# Shaping a nanobody against a putative sterol carrier protein

The target, a putative sterol carrier protein from Rhodobacterales (possibly one domain of it): MCIIGAVHGMSNILQNFIEVLDPRVRGVLRGTAKLILEGEGTVMMDADGARLGDGEADVILKASETVFRAIMDGSQNPVMAYMNGKLKLEGSPQRALKVSAILTGK

The starting binder, a nanobody (VHH): QVQLQESGGGLVQAGGSLRLSCAASGSILDGIFVGWYRQAPGKQREFVAISVFTLKYYAGSVKGRFTISRDNAKNTVYLQMNSLEPEDTAVYYCNVKINNENYWGQGTQVTVSA

Structure prediction before any mutation:
């Protein structure tokens, strides 16, 4: 029980993000985006969906799991998170805004 | 390095208007995040307005009364403050964020009397 729970706990965060984000990005996201979940790992996204991986991306967003979850559920404005230092950005600010809107499900 | 200088603060009666200006030096404002924050005595600095490209965001307490704008040719950010209330009394700070780095002005005092 504990061993199984520990293994699923280590992978569940990234898998949960992939499950939530895959339908939001499929056929919608242009280019390639990477989410870096501080202390957890990375999720790659493009028009073909979301997946585990760590490759080249046009836009890179870095934040804690908590900040990303708040952005994805709409309780944290991603622009505010960036301005307050809770979210880091690499790549075009214009494209990062589009990626952030997709993360919120809008 | 970006240096920011606010101006336009002062004393105004409730219901009045002020226009704050923030002159930036050493860089351009095109395509970057700019904002206004304020800090009342004994309180944390709080968000007032943010502009990025054509997008503008406002704190709920100022929406409909304040307008952020910019003139990239003059490298200046503005905050038009209408229908001022005593609760708007604070030091107002201009902010720009470039490459994950914040740059702040020294602030300008706005005091709204009843």
């Amino acid at each position: 029980m504990c061993i199984i729970g520990a293994v699923h706990g280590m992978s569940n965060i990234l898998q949960n993000f992939i499950e939530v984000l895959d339908p939001r990005v499929r056929g919608v996201l242009r280019g390639t985006a990477k989410l870096i979940l501080e202390g957890e790992g990375t999720v790659m996204m493009d028009a073909d969906g979301a997946r585990l991986g760590d490759g080249e991306a046009d836009v890179i967003l870095k934040a804690s799991e908590t900040v990303f979850r708040a952005i994805m559920d709409g309780s944290q404005n991603p622009v505010m998170a960036y301005m307050n230092g809770k979210l880091k950005l690499e790549g075009s600010p214009q494209r990062a805004l589009k990626v952030s809107a997709i993360l919120t499900g809008k | 390095q970006v240096q920011l200088q606010e101006s336009g603060g002062g004393l105004v009666q409730a219901g009045g208007s002020l226009r704050l200006s923030c002159a930036a030096s050493g860089s351009i404002l095109d395509g970057i995040f700019v904002g206004w924050y304020r800090q009342a005595p004994g309180k944390q600095r709080e968000f007032v307005a943010i502009s990025v490209f054509t997008l503008k965001y406002y704190a709920g307490s100022v929406k409909g009364r304040f307008t952020i704008s910019r003139d990239n040719a003059k490298n200046t950010v503005y905050l038009q403050m209408n229908s001022l209330e005593p609760e708007d009394t604070a030091v107002y700070y201009c902010n720009v964020k470039i490459n994950n780095e914040n740059y702040w002005g020294q602030g300008t005092q706005v005091t709204v009397s009843a």

The site on the target was largely hydrophobic. Helices supplied Val79, Met80, Tyr82, Met83, Asn84, Pro93, Gln94 and Leu97, a strand supplied Lys88, Leu89 and Glu90, and loops added Asn77, Gly85 and Leu87. Numbering is sequential along each chain and follows no antibody scheme.

The binder covered the nonpolar surface with Phe33 in CDR1, Phe47 in the framework, and Ile50, Val52, Phe53, Leu55 and Tyr57 in CDR2. In CDR3, Lys97 and Asn100 provided hydrogen bonds.

All structures here were computed, so every effect on binding is a prediction rather than a measurement. Each candidate was built from and compared with the reference, the best design up to that point.

## 1. Phe33Leu

Binder Phe33 lay against target Val79, Tyr82, Met83, Leu89, Pro93 and Leu97. The takeaway for Phe33Leu was that predicted binding deteriorated sharply. The candidate could not be placed reliably on the target, so its contacts were unknown. Leucine preserved the hydrophobic character, which evidently was not enough.

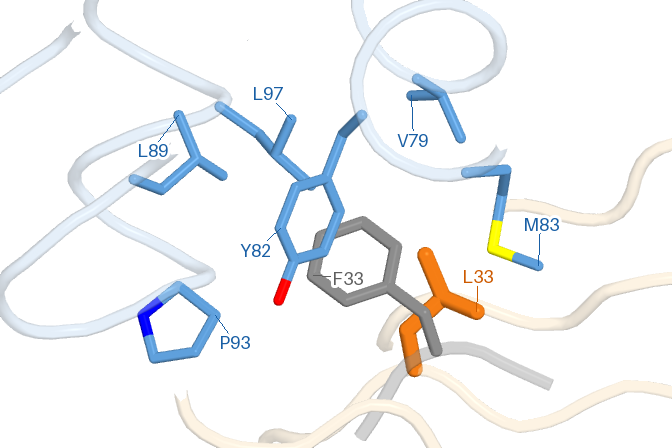
Phe33Leu, with the old side chain in gray, the new one in orange, and target Val79, Tyr82, Met83, Leu89, Pro93 and Leu97 in blue. Dashes in these pictures mark polar contacts in a single prediction; some don't hold up in repeat predictions, and the text doesn't count them.

## 2. Phe33Tyr, Gly35Ile and Leu55Arg

Phe33Tyr added a hydroxyl to that same ring, Gly35Ile enlarged a residue with no steady target contact, and Leu55Arg put a charge where the binder had touched target Leu97. With these changes, predicted affinity fell steeply, and no dependable complex emerged. Polar groups may have suited the greasy surface poorly, or isoleucine may have crowded its neighbors, but the effects could not be separated.

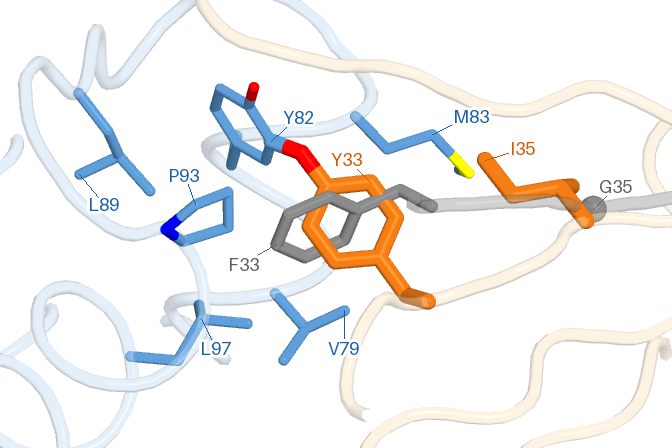
Phe33Tyr and Gly35Ile, with target Val79, Tyr82, Met83, Leu89, Pro93 and Leu97.

## 3. Phe33Trp, Phe53Met and Asn100Pro

Besides enlarging Phe33, this candidate replaced Phe53, which rested on target Pro93, Gln94 and Leu97. It also replaced binder Asn100, which touched target Lys88 and hydrogen-bonded to Tyr82 and the Leu89 backbone. The model expected binding to fall a long way and left the pose uncertain. Proline, lacking both a backbone NH and a polar side chain, was one plausible cause among several.

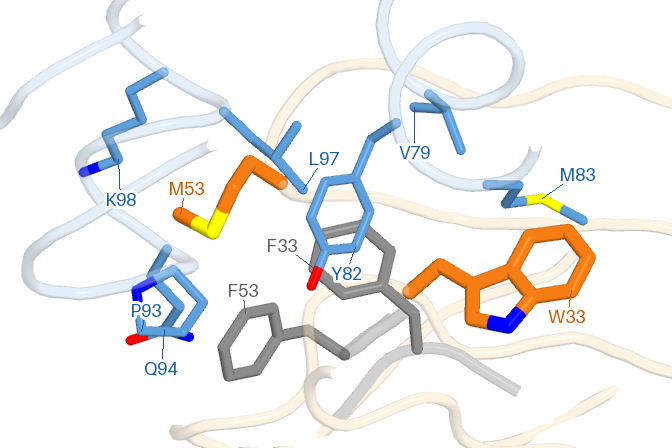
Phe33Trp and Phe53Met, near target Val79, Tyr82, Met83, Pro93, Gln94 and Leu97.

## 4. Phe33Val, Asn95Leu and Lys97Thr

Phe33Val came with changes to binder Asn95, which grazed target Met83, and binder Lys97, which lay along target Tyr82 and Met83 and hydrogen-bonded to their backbone. The takeaway was a severe deterioration in predicted binding. With no trustworthy pose, contacts could not show which change was responsible.

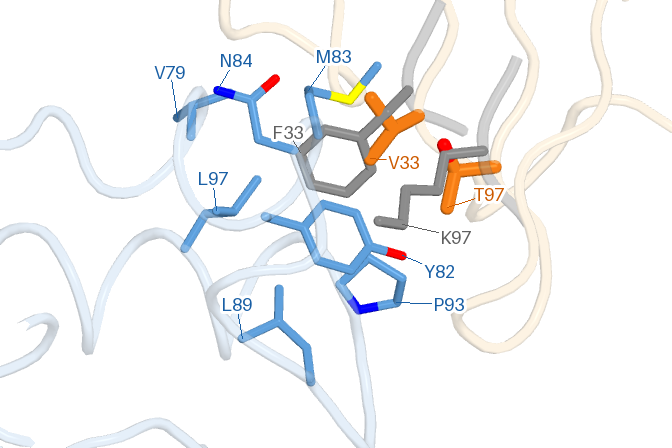
Phe33Val and Lys97Thr, near target Val79, Tyr82, Met83, Asn84 and Leu97.

## 5. Phe33Val

Here valine replaced the broadly contacting Phe33 ring with nothing else altered. With Phe33Val, predicted affinity stayed about where it was, and the starting design remained the reference. Valine kept target Val79, Tyr82 and Met83 but no longer reached Leu89, Pro93 or Leu97.

This suggested that the loss in candidate 4 involved its CDR3 changes. The contacts did not explain why valine was tolerated when leucine was not.

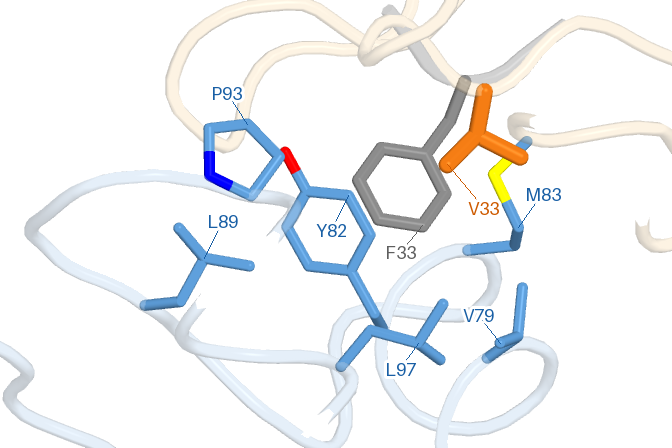
Phe33Val, among target Val79, Tyr82, Met83, Leu89, Pro93 and Leu97.

## 6. Lys97Glu

Lys97Glu reversed the charge of the binder residue bonded to the backbone of target Tyr82 and Met83. The model expected binding to fall drastically and found no convincing arrangement for the pair. Backbone carbonyls need a hydrogen-bond donor. Lysine provided one, whereas glutamate probably confronted them with more oxygen atoms.

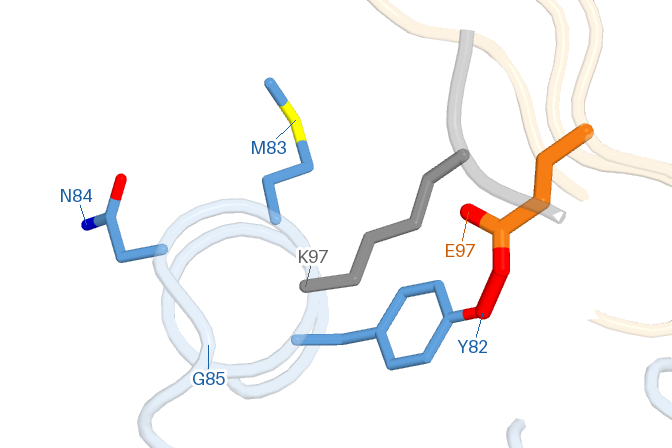
Lys97Glu, beside target Tyr82, Met83, Asn84 and Gly85.

## 7. Tyr57Leu

Binder Tyr57, in CDR2, leaned on target Val79. The takeaway for Tyr57Leu was that predicted binding improved, and this candidate became the reference.

Leucine touched both Val79 and Met80 of the target. Binder Leu55 also reached target Val79, while binder Phe33 lost target Pro93. A compact, branched side chain probably fitted this nonpolar helix face more closely than the long phenol had.

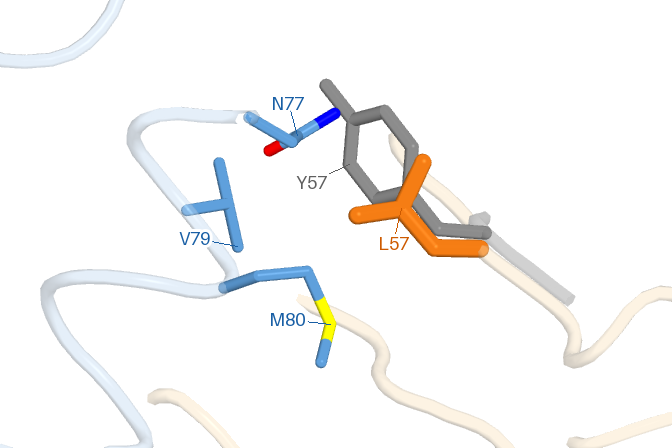
Tyr57Leu, beside target Asn77, Val79 and Met80.

## 8. Asn95Trp

Binder Asn95 only brushed target Met83. With Asn95Trp, computed affinity fell sharply. Tryptophan did press against that methionine, as did binder Tyr37 and Phe47, but binder Phe33 lost its contact there and Lys97 lost its bond to the methionine's backbone. Binder Ile50 shifted from target Met80 to Val79. The bulky ring seemed to gain contact at the expense of the surrounding fit.

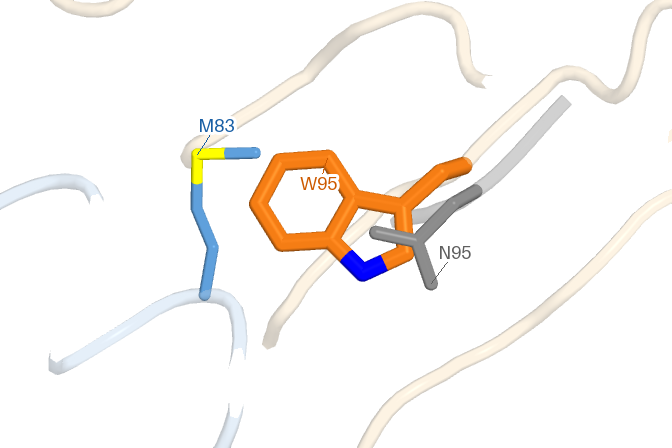
Asn95Trp, beside target Met83.

## 9. Ile50Leu, Lys97Arg and Asn102Leu

Binder Ile50 sat on target Met80 and Met83, binder Lys97 held the target backbone, and binder Asn102 skimmed target Met83. For these changes together, the model expected binding to hold, and none was carried forward.

Arginine kept lysine's contacts and hydrogen bonds, suggesting that another donor could serve. Leu50 traded target Met80 for Val79, Leu102 remained marginal, and binder Tyr37 gained a hydrogen bond to target Asn84.

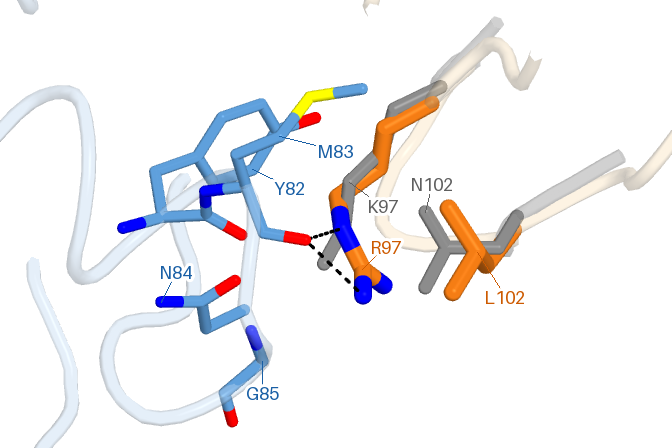
Lys97Arg and Asn102Leu, with target Tyr82, Met83, Asn84 and Gly85.

## 10. Gly31Arg

Binder Gly31, in CDR1, hardly reached target Pro93. The takeaway for Gly31Arg was that modelled binding deteriorated greatly. Arginine found no lasting partner. Binder Ile32 met target Pro93, but binder Phe33 and Leu55 both lost target Val79. Glycine may have allowed a loop shape that a large side chain disturbed.

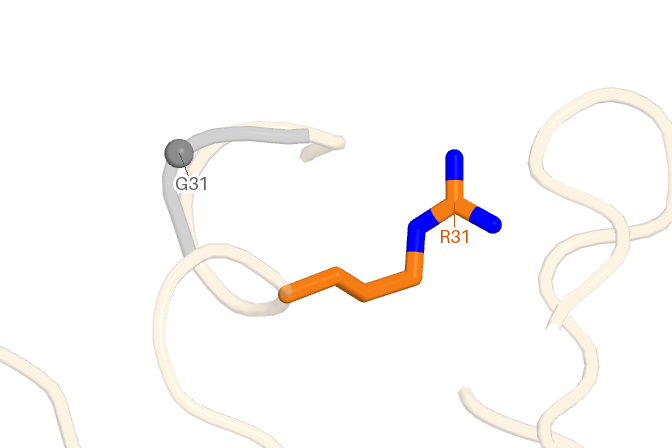
Gly31Arg, with the old binder laid onto the new pose and no target residue near enough to draw.

## 11. Lys97Phe, Asn99Tyr and Asn100Glu

This candidate replaced the hydrogen-bonding Lys97 and Asn100 of CDR3, along with Asn99, which lightly touched target Tyr82. With these changes, predicted affinity dropped far below the reference, and the binding geometry was unresolved. Phenylalanine's side chain could not replace lysine's hydrogen bonds, although the other changes may also have contributed.

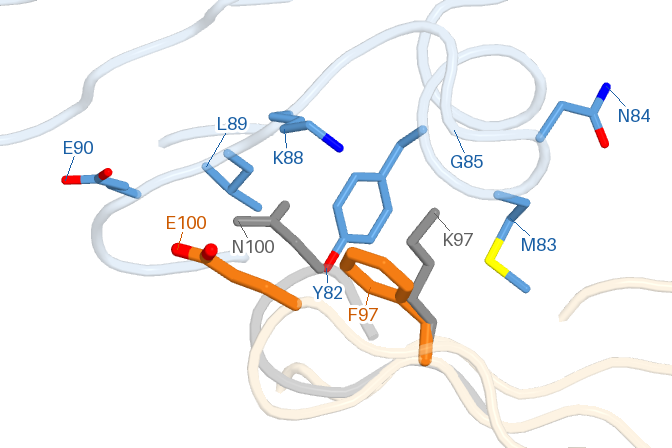
Lys97Phe and Asn100Glu, laid onto the reference pose near target Tyr82, Met83, Lys88, Leu89 and Glu90.

## 12. Leu57Ser, Lys97Thr and Asn100Trp

Binder Leu57 covered target Val79 and Met80, while binder Lys97 and Asn100 bonded to the target's helix and strand. For this combination, the model expected binding to fall heavily and offered no reliable complex. Hydrophobic packing and polar contacts were altered at once, so no single change could be blamed.

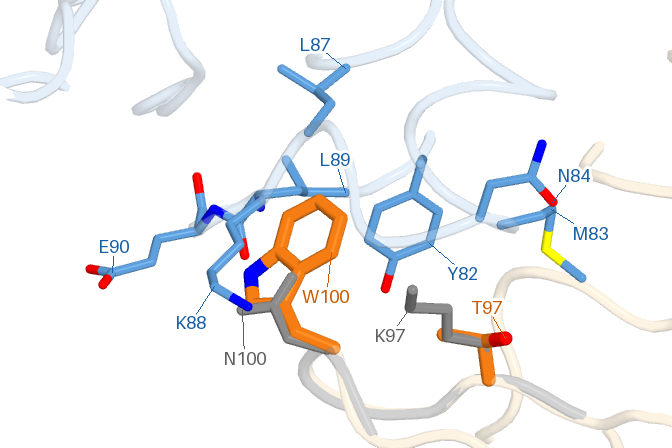
Asn100Trp and Lys97Thr, laid onto the reference pose near target Tyr82, Met83, Lys88, Leu89 and Glu90.

## 13. Phe33Trp

In the reference, binder Phe33 contacted target Val79, Tyr82, Met83 and Leu97. The takeaway for Phe33Trp alone was a large loss of predicted binding. No credible pose was obtained. The indole may have been too big for this central position, though size alone could not account for the earlier leucine result.

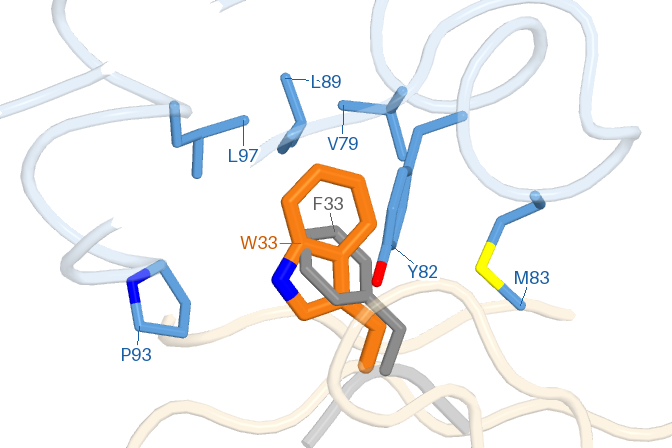
Phe33Trp, among target Val79, Tyr82, Met83, Leu89, Pro93 and Leu97.

## 14. Lys97Gly

Lys97Gly removed the binder side chain that ran along target Tyr82 and Met83. With this change, computed affinity fell steeply, and the binder's placement became uncertain. Since glycine introduced neither bulk nor an opposing charge, the likely costs were lost hydrogen bonds, lost packing and a looser CDR3.

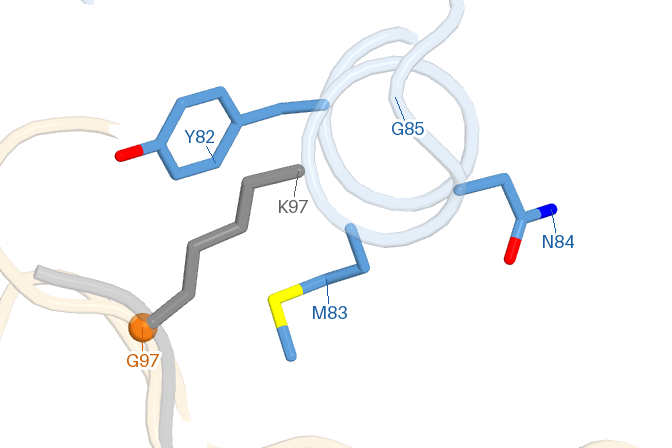
Lys97Gly, laid onto the reference pose beside target Tyr82, Met83, Asn84 and Gly85.

## 15. Asn95Val

Asn95Val put a nonpolar side chain of similar size where the binder grazed target Met83. The model expected binding to rise, and the change joined Tyr57Leu in the reference.

Valine still made only glancing contact. The hydrogen bond to the target Met83 backbone passed from binder Lys97 to Asn102, and binder Asn100 lost its backbone bond to target Tyr82. These contacts did not readily explain the gain. Perhaps valine supported the base of CDR3 without tryptophan's crowding.

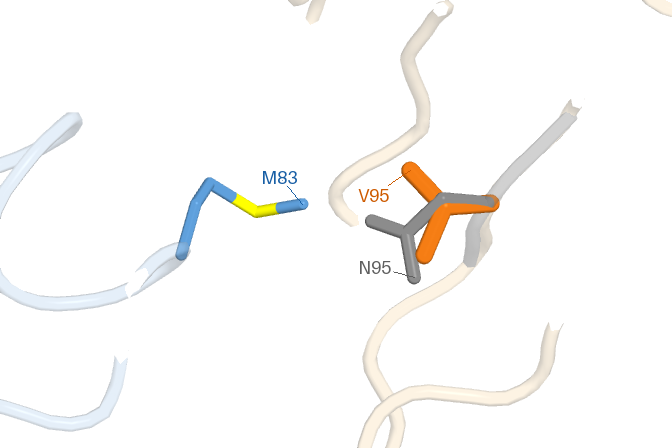
Asn95Val, beside target Met83.

## 16. Lys97Ile

Binder Lys97 now bonded only to the backbone of target Tyr82, while still lying against Tyr82 and Met83. The takeaway for Lys97Ile was that predicted binding deteriorated severely. Isoleucine touched the same target residues, and binder Ile50 gained target Val79, but the hydrogen bond was gone. Packing alone thus appeared insufficient at this position.

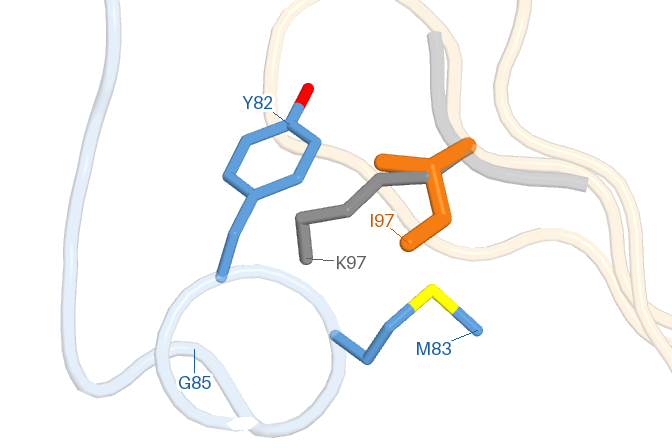
Lys97Ile, beside target Tyr82, Met83 and Gly85.

## 17. Asn102Leu

Binder Asn102 hydrogen-bonded to the backbone of target Met83. With Asn102Leu, predicted affinity stayed roughly level, and the reference was unchanged. Leucine scarcely met the methionine, but binder Lys97 recovered its bond to that backbone, which may have offset the loss.

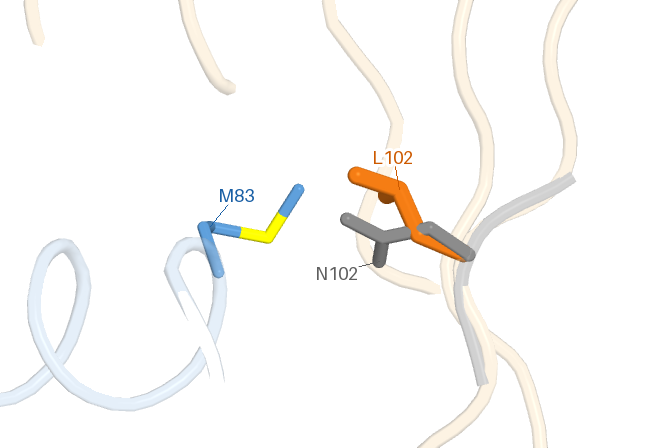
Asn102Leu, beside target Met83.

## 18. Phe53Leu, Lys97Asn and Asn102Leu

Binder Phe53 covered target Pro93, Gln94 and Leu97, while binder Lys97 and Asn102 bonded to the target backbone at Tyr82 and Met83, respectively. For this combination, the model expected binding to rise, and all three changes entered the reference.

Leu53 kept target Pro93 and Gln94. Asn97 preserved lysine's packing and backbone bond and added a further hydrogen bond to target Tyr82. Leu102 settled against target Met83, and binder Ile50 gained target Val79. The shorter donor may have left room for Leu102, which had made little difference alone, but the gain could be credited only to the set.

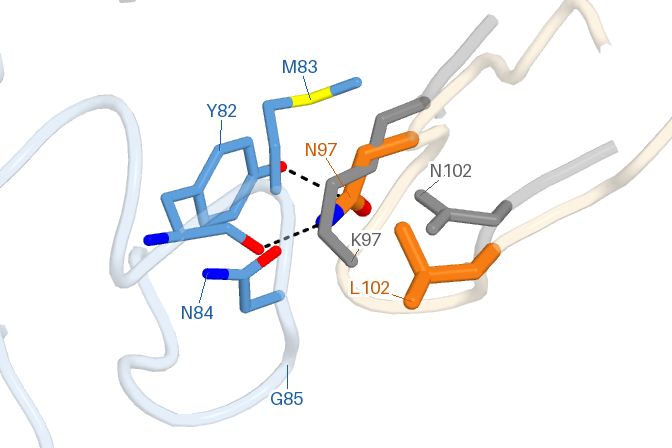
Lys97Asn and Asn102Leu, with target Tyr82, Met83, Asn84 and Gly85.

## 19. Leu53Val

Binder Leu53 rested on target Pro93 and Gln94. The takeaway for Leu53Val was that predicted binding deteriorated, so leucine stayed. Valine retained only target Gln94, and binder Phe33 lost target Leu97. Valine was probably too short to reach the proline that both leucine and phenylalanine had covered.

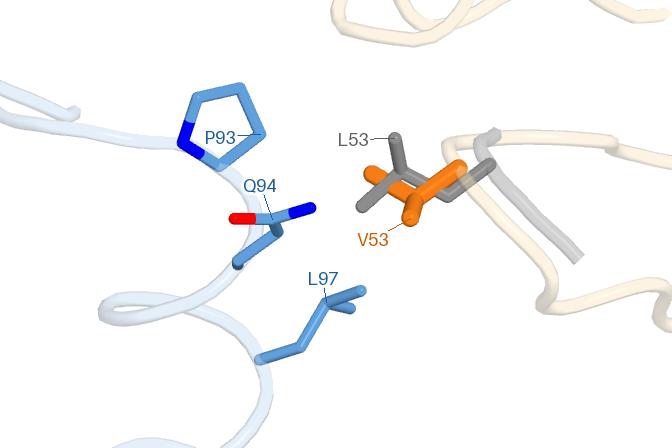
Leu53Val, beside target Pro93, Gln94 and Leu97.

## The resulting design and what the target asked for

Candidate 18 was the best overall, with far better predicted binding than the start. It carried Phe53Leu, Tyr57Leu, Asn95Val, Lys97Asn and Asn102Leu, and its interface was modelled with confidence.

Its sequence: QVQLQESGGGLVQAGGSLRLSCAASGSILDGIFVGWYRQAPGKQREFVAISVLTLKLYAGSVKGRFTISRDNAKNTVYLQMNSLEPEDTAVYYCVVNINNELYWGQGTQVTVSA

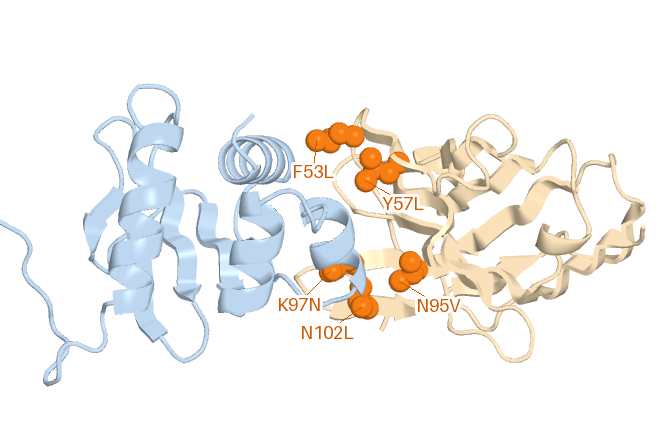
The whole final complex, with the target in pale blue, the binder in pale orange, and side chains that differ from the start as orange spheres.

The predictions favored a hydrophobic cover over target Val79, Met80, Tyr82, Met83 and Leu97, supplied by binder Phe33, Phe47, Ile50, Val52, Leu57, Val95 and Leu102. On the binder, they preferred leucine to tyrosine at 57, a small nonpolar residue at 95, and enough length at 53 to reach target Pro93.

They also favored a donor at binder position 97 able to reach the backbone of target Tyr82, as lysine, arginine and asparagine did. Binder Asn100 completed the polar edge by touching target Lys88 and bonding to the Leu89 backbone and Glu90, with binder Tyr37 bonded to target Asn84. Neither of these binder residues was changed on its own.

The predictions argued against glutamate, glycine or isoleucine at binder position 97, tryptophan at 33 or 95, and arginine in place of Gly31. At 33, where valine was tolerated but leucine was not, they gave no reason to abandon phenylalanine.